Client: The target is a bacterial MaoC-like domain-containing protein, with this sequence: MRDLSRDPVPQPGDVIHQPGHPLDGFVVVSVYTRAQAIADGVIVDATGGDLAAISAQHFPGVHVAMTAAVAALIQKAVDHPDHGNDWKGVWHDVLWMSRVAPVKSFPGGRLFKVIITGTGRRRLHTLKLQIHPGDKGEPCATVMLPEED

The starting design is a 68-residue minibinder: RLPLPPNPSGAPQVVLEAKKPQEAIVRAIADYARLEGYSDAEIERVRRRVRAQPGLAEGRVDLAEVLR

Predicted complex (target, then binder):
């Protein structure tokens, strides 16, 4: 029988028992996973579904998602009757600008600007891209509003 | 007891607790960051963030927040 990996995310109540490790003896009191955040709708998965090909084009091998606030902004543009926006086109523009036109960079992330028509008076939006590990340490990218963490 | 607030960045959040003096907790988290490959400058940022944790008096640290 092959050795099965356990879920790398710990459970509340777990005690880190690894002599010599800096966190030996620490107790896990709370866990909130990226998987749970997707299930709760806090972030929206863009690695699967209709956006998968676009996400993989820009960030191959990376789990890509957006916050609910960004999803709402894009949906507003898509719902606008006069601008011909669709989810794939807007998502492509967002990811493209995140890669090619950062306006401020910092460890693990960057701010960028993107034009999204049909979103009210303001068409030019500042967004944030963060690159970070996921629940299993895998590379992840999350697009969010600049004030979101 | 209370559930963690949702993390908009989507990174997993893990809150740890230890019955240790506050500076021993700061040192432990800093040592962990070094083990994870953080630079000296990044580790100094981690120390500042651990010291600023609202739960530090109870020995609690949001690991994702301090390592971000």
């Amino acid at each position: 029988m092959r050795d099965l990996s356990r879920d790398p995310v710990p459970q509340p109540g777990d005690v880190i028992h690894q002599p010599g490790h800096p966190l030996d003896g620490f107790v896990v009191v709370s866990v909130y996973t990226r998987a749970q955040a997707i299930a709760d709708g806090v972030i929206v998965d863009a690695t699967g579904g209709d956006l998968a090909a676009i996400s993989a084009q820009h960030f191959p091998g990376v789990h890509v998602a957006m916050t609910a606030a960004v999803a709402a902004l894009i949906q507003k543009a898509v719902d606008h009757p006069d601008h011909g926006n669709d989810w794939k086109g807007v998502w492509h523009d967002v990811l493209w600008m995140s890669r090619v036109a950062p306006v401020k960079s910092f460890p693990g992330g960057r701010l960028f600007k993107v034009i999204i028509t049909g979103t009210g008076r303001r068409r030019l939006h500042t967004l944030k891209l963060q690159i970070h590990p996921g629940d299993k340490g895998e590379p992840c990218a999350t697009v969010m509003l600049p004030e979101e963490d | 007891r209370l559930p963690l607030p949702p993390n908009p960045s989507g990174a997993p959040q893990v809150v740890l607790e230890a019955k240790k003096p506050q500076e021993a907790i700061v040192r432990a988290i800093a040592d962990y960051a070094r083990l994870e490959g953080y630079s000296d400058a990044e580790i100094e940022r981690v120390r500042r963030r651990v010291r600023a944790q609202p739960g530090l008096a109870e020995g609690r640290v949001d690991l994702a927040e301090v390592l971000r």

How does it sit on the target?

Consultant: All structures and outcomes here are computed rather than measured. The binder's first strand, Q13 to E17, pairs through backbone hydrogen bonds with the target's V27, V29, S30 and Y32. The loop before it runs past the target's R34, H132, M144 and D149, while the binder's first helix covers the target's F26 and H21 to L23.

Client: After L4A+A11P, does the binder bind more or less avidly?

Consultant: Less avidly, the prediction says. Shortening the binder's L4 gives up its contact with the target's S30, V31 and Y32. Proline at 11 leaves the target's H132, and the loop loses backbone hydrogen bonds to the target's R34 and T142, despite new contacts elsewhere. Either change could be responsible.

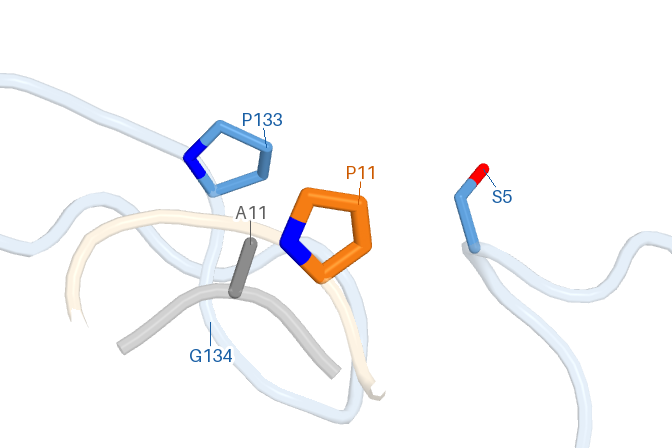
A11P near the target's S5, P133 and G134, with the old binder laid onto the new pose; close-ups show old side chains gray, new ones orange and target residues blue. The close-ups each come from a single predicted structure, whose polar contacts are dashed; the discussion ignores those that don't recur across predictions.

Client: Predict the effect of R60A on complex formation.

Consultant: It is predicted to be about unaffected, so the parent stays. The binder's R60 only grazes the target's V29, and alanine makes no lasting contact, so there is apparently little to lose.

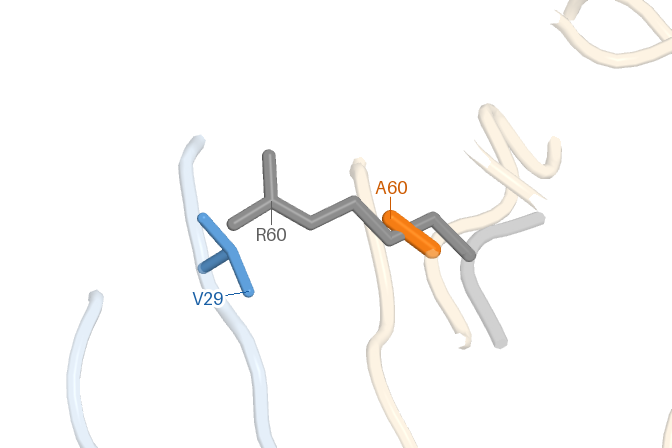
R60A beside the target's V29.

Client: Should V14A+V15F bind worse than the parent?

Consultant: Yes, far worse in the prediction, with no reliable binding arrangement. In the parent, the binder's V14 rests against the target's P10 and V28, while V15 pairs with the backbone of the target's V29 and S30. Valine favors strands, so shrinking one and enlarging the other may upset the pairing.

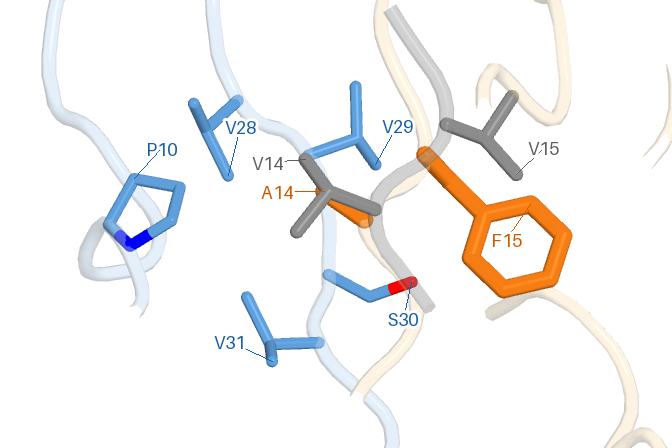
V14A+V15F with the target's P10 and V28 to V31.

Client: Does I25T+L35H+R68Q bind more or less avidly?

Consultant: Less avidly, by prediction. On the binder's helix, T25 still meets the target's F26, but H35 only brushes the target's P22, where leucine sat snugly. At the binder's tip, Q68 lets go of the target's D149. Weaker nonpolar contact and the lost positive charge are both plausible causes.

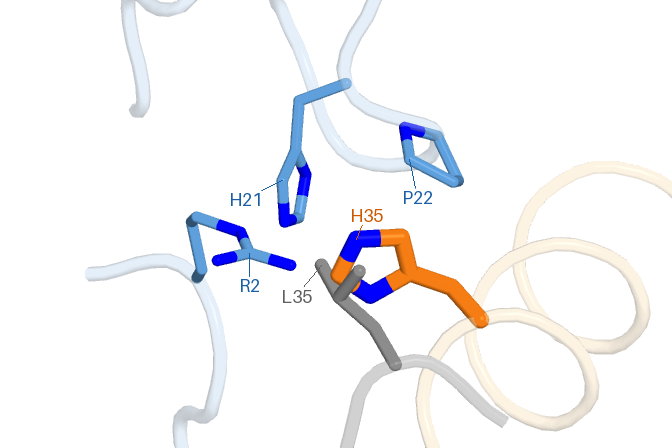
L35H near the target's R2, H21 and P22.

Client: What does G10D do to complex formation?

Consultant: It is predicted to be disfavored. The binder's G10 makes a backbone hydrogen bond to the target's R34. Aspartate instead lies against the target's H132 and T142, the binder shifts, and its S9 loses a hydrogen bond to that T142. This loop position probably needs glycine's small size or backbone freedom.

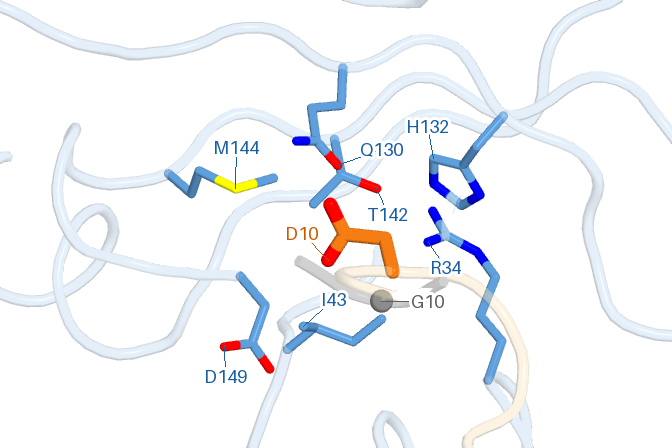
G10D among the target's R34, H132 and T142.

Client: Should Y32H bind worse than the parent?

Consultant: No, it is expected to bind about the same, and the parent stays. The binder's Y32, in the first helix, covers the target's H21, P22 and L23. Histidine keeps H21 and L23, so a smaller ring seems sufficient.

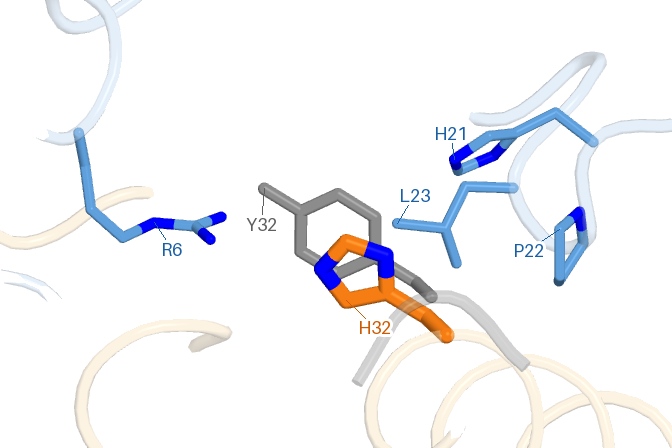
Y32H beside the target's H21, P22 and L23.

Client: After P12S+V15Y+A28V, is binding more or less avid?

Consultant: Far less avid by prediction, and no dependable complex emerges. In the parent, the binder's P12 meets the target's G134 and D135, V15 lies in the paired strand, and A28 faces the target's F26. This is another setback involving an aromatic at 15, but a looser loop or crowding at 28 could also explain it.

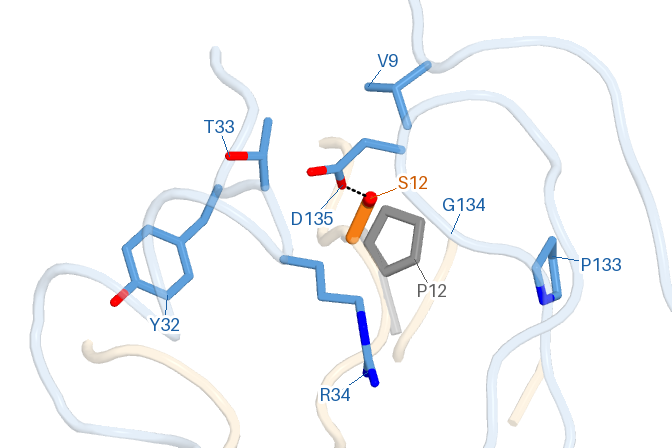
P12S near the target's V9, G134 and D135.

Client: How does L16Q affect complex formation?

Consultant: It is predicted to be strongly disfavored, with no trustworthy placement of the binder. The binder's L16 reaches from the strand onto the target's F26 and V28. Glutamine puts a polar amide on that greasy surface, and this change alone suffices, suggesting that 16 is a hydrophobic anchor.

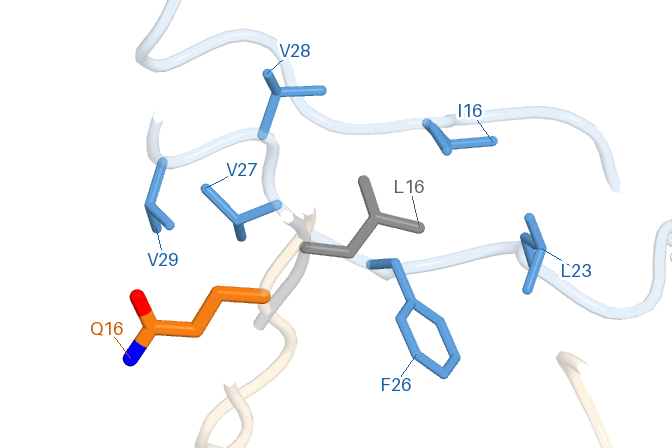
L16Q, laid onto the parent's pose, near the target's I16, F26 and V28.

Client: Should P8A bind worse than the parent?

Consultant: No, it is predicted to bind better and becomes the parent. The binder's P8 leans on the target's E148, whereas alanine just skims the target's M144 and D149. Meanwhile, the binder's R68 gains a salt bridge to that D149. Removing proline's rigid ring may let the loop settle more comfortably.

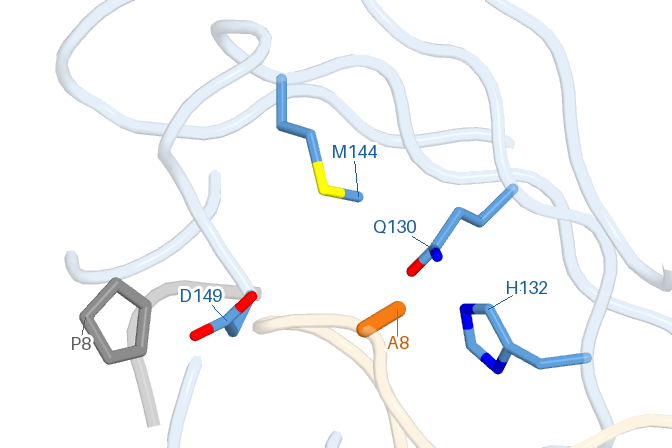
P8A near the target's M144 and D149, with the old binder laid onto the new pose.

Client: With R68H, does this parent bind more or less avidly?

Consultant: Less avidly, as modelled. The binder's terminal residue trades its salt bridge with the target's D149 for a hydrogen bond to the target's Q130. Histidine is shorter and mostly uncharged, so it probably complements the aspartate less well.

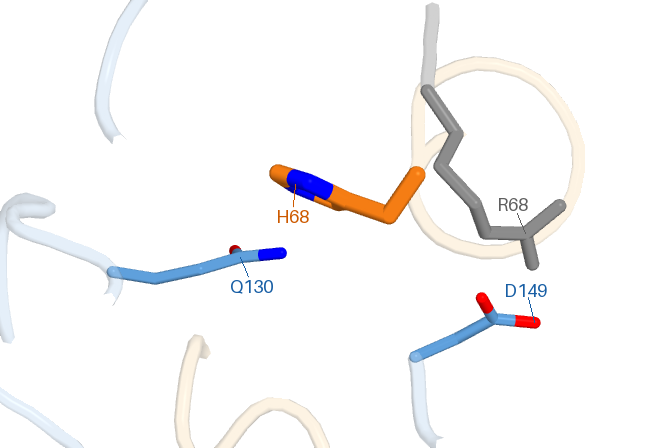
R68H with the target's Q130 and D149.

Client: Predict the effect of N7K on complex formation.

Consultant: It is predicted to be disfavored. The binder's N7 hardly reaches the target's D149, while lysine lies against it. However, the binder's R68 loses its salt bridge there, and the loop's hydrogen bonds rearrange. In this parent, the two positive side chains may compete for one aspartate.

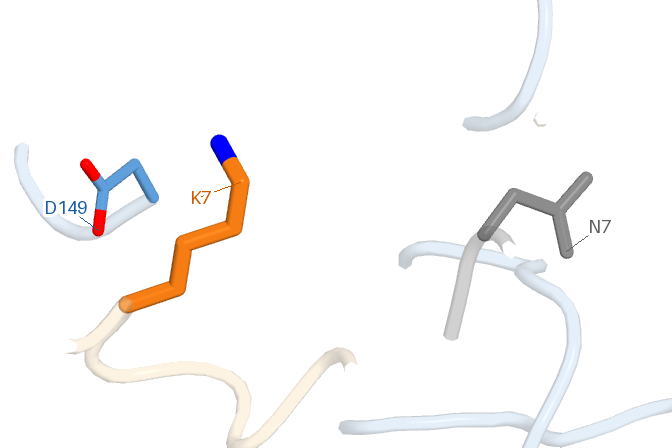
N7K beside the target's D149, with the old binder laid onto the new pose.

Client: Should A11E+L16W bind worse than the parent?

Consultant: No, predicted binding improves, and both changes carry forward. The binder's E11 touches the target's H132, as alanine did. W16 retains leucine's contacts with the target's F26 and V28 and adds the target's I16 and V27, although the binder's R68 loses its salt bridge. The broad ring covering more hydrophobic surface is a plausible reason, but neither change appears alone.

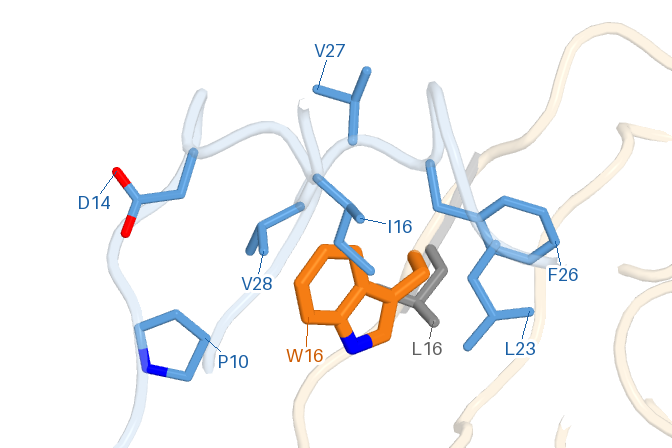
L16W against the target's I16, F26, V27 and V28.

Client: After L4A+E17D+V61A, is binding more or less avid?

Consultant: Much less avid in the prediction, which finds no convincing fit. In this parent, the binder's L4 has no stable contact and V61 only grazes the target's F26. The binder's E17, however, pairs with the backbone of the target's V27 and touches the target's V29. Aspartate is poorly suited to strands, making it a suspect, though V61A could disturb the binder's own fold.

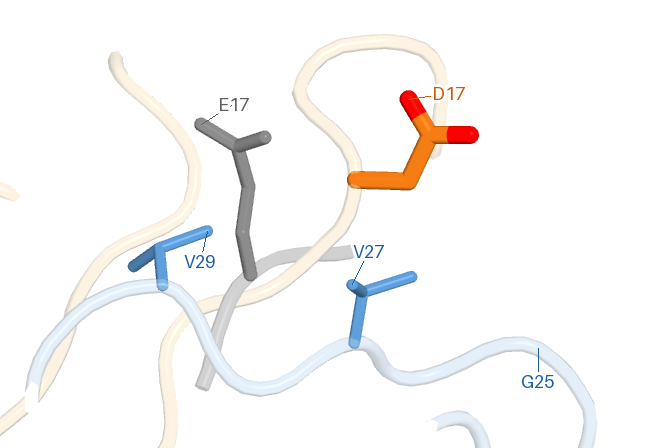
E17D, laid onto the parent's pose, near the target's G25, V27 and V29.

Client: What does P12V+L63F do to complex formation?

Consultant: It is predicted to be strongly disfavored. In the binder's loop, V12 keeps the target's V9 and D135 but loses G134. In its third helix, F63 adds the target's L23 to leucine's contact with F26, while the binder's Y32 slips off the target's P22. These modest differences do not explain so large a drop.

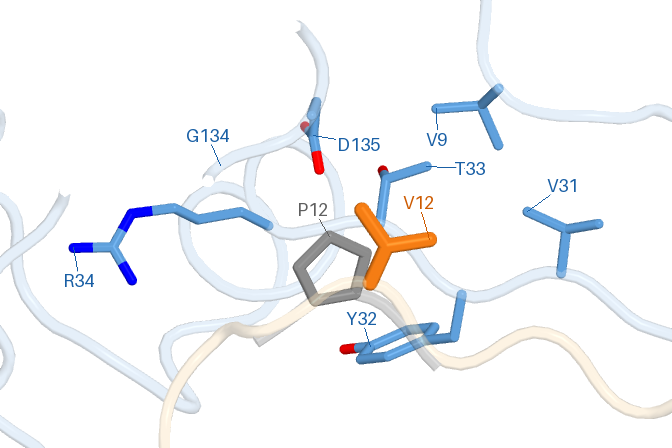
P12V near the target's V9, G134 and D135.

Client: Should N7K+Q22P+I29L bind worse than the parent?

Consultant: No, it is expected to bind better and becomes the parent. In the binder's first helix, L29 extends isoleucine's contact with the target's F26 to the target's L23, while position 22 makes no lasting contact before or after. The binder's K7 meets the target's D149, and A8 gains a backbone hydrogen bond to it. N7K alone was unfavorable earlier, but this time there is no R68 salt bridge to displace. That context may matter, or the helix changes may outweigh its cost.

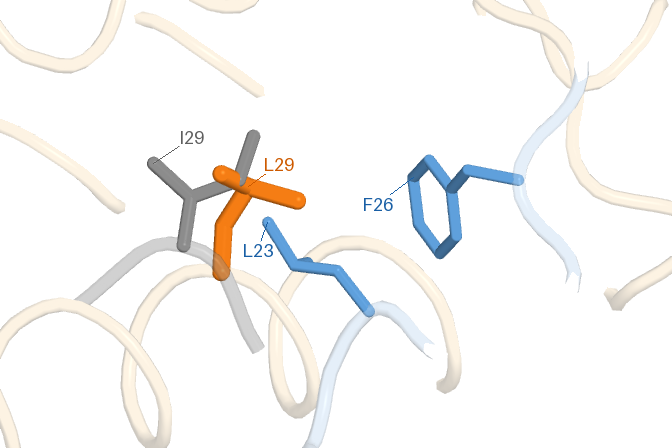
I29L against the target's L23 and F26.

Client: Does W16Q+Y32N+E42I bind more or less avidly?

Consultant: Far less avidly, by prediction. The binder's Q16 stays on the target's F26, V27 and V28 but no longer reaches I16. Its N32 loses the target's H21, and I42, in the second helix, forfeits glutamate's salt bridge with the target's R2. The binder's L29 and L63 also leave the target's F26. The result agrees with L16Q, though all three changes may contribute.

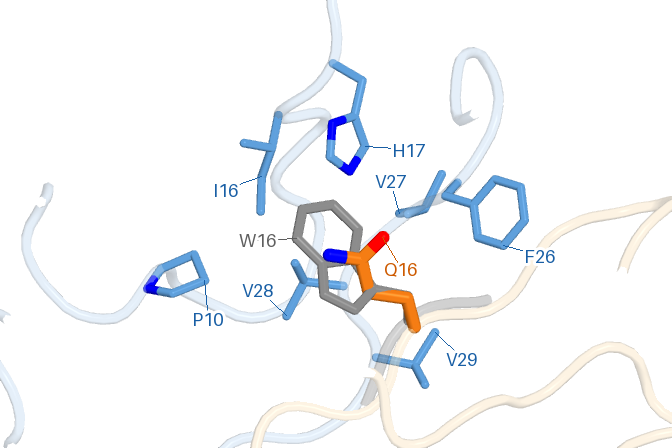
W16Q near the target's I16, F26, V27 and V28.

Client: Which design is best overall?

Consultant: The one carrying N7K+P8A+A11E+L16W+Q22P+I29L. It has a confidently modelled interface and is predicted to bind far better than the start. Its sequence is: RLPLPPKASGEPQVVWEAKKPPEAIVRALADYARLEGYSDAEIERVRRRVRAQPGLAEGRVDLAEVLR

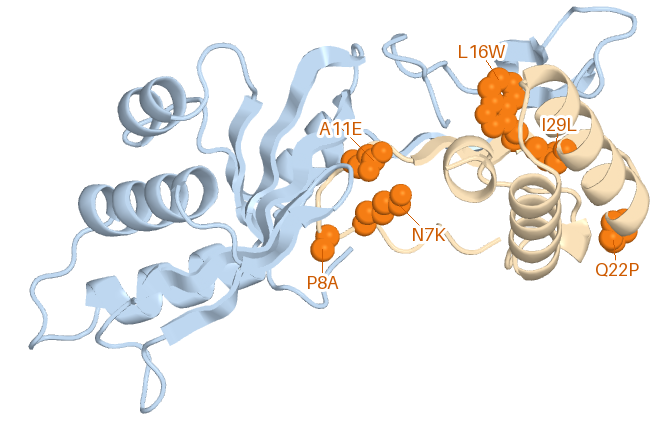
The whole final complex, with the target pale blue, the binder pale orange and side chains that differ from the start as orange spheres.

Client: What does this target want from a binder?

Consultant: The predictions favor a strand at binder positions 13 to 17, paired with the target's V27 to Y32, keeping valines at 14 and 15 and a large hydrophobic side chain at 16. Nonpolar helix residues at 28, 29, 35 and 63 cover the target's P22, L23 and F26, alongside tyrosine or histidine at 32. In the binder's loop, the predictions favor alanine over proline at 8 and glycine over aspartate at 10, with proline retained at 12. The best design also places E42 by the target's R2 and K7 by the target's D149, though the value of a positive charge there seems to depend on context.

The clearest things to avoid are glutamine at 16 and aspartate at 10, along with histidine at 68 where arginine forms a salt bridge. Aromatics at 15, aspartate at 17 and replacements for P12 also look risky, but that evidence comes only from combined changes.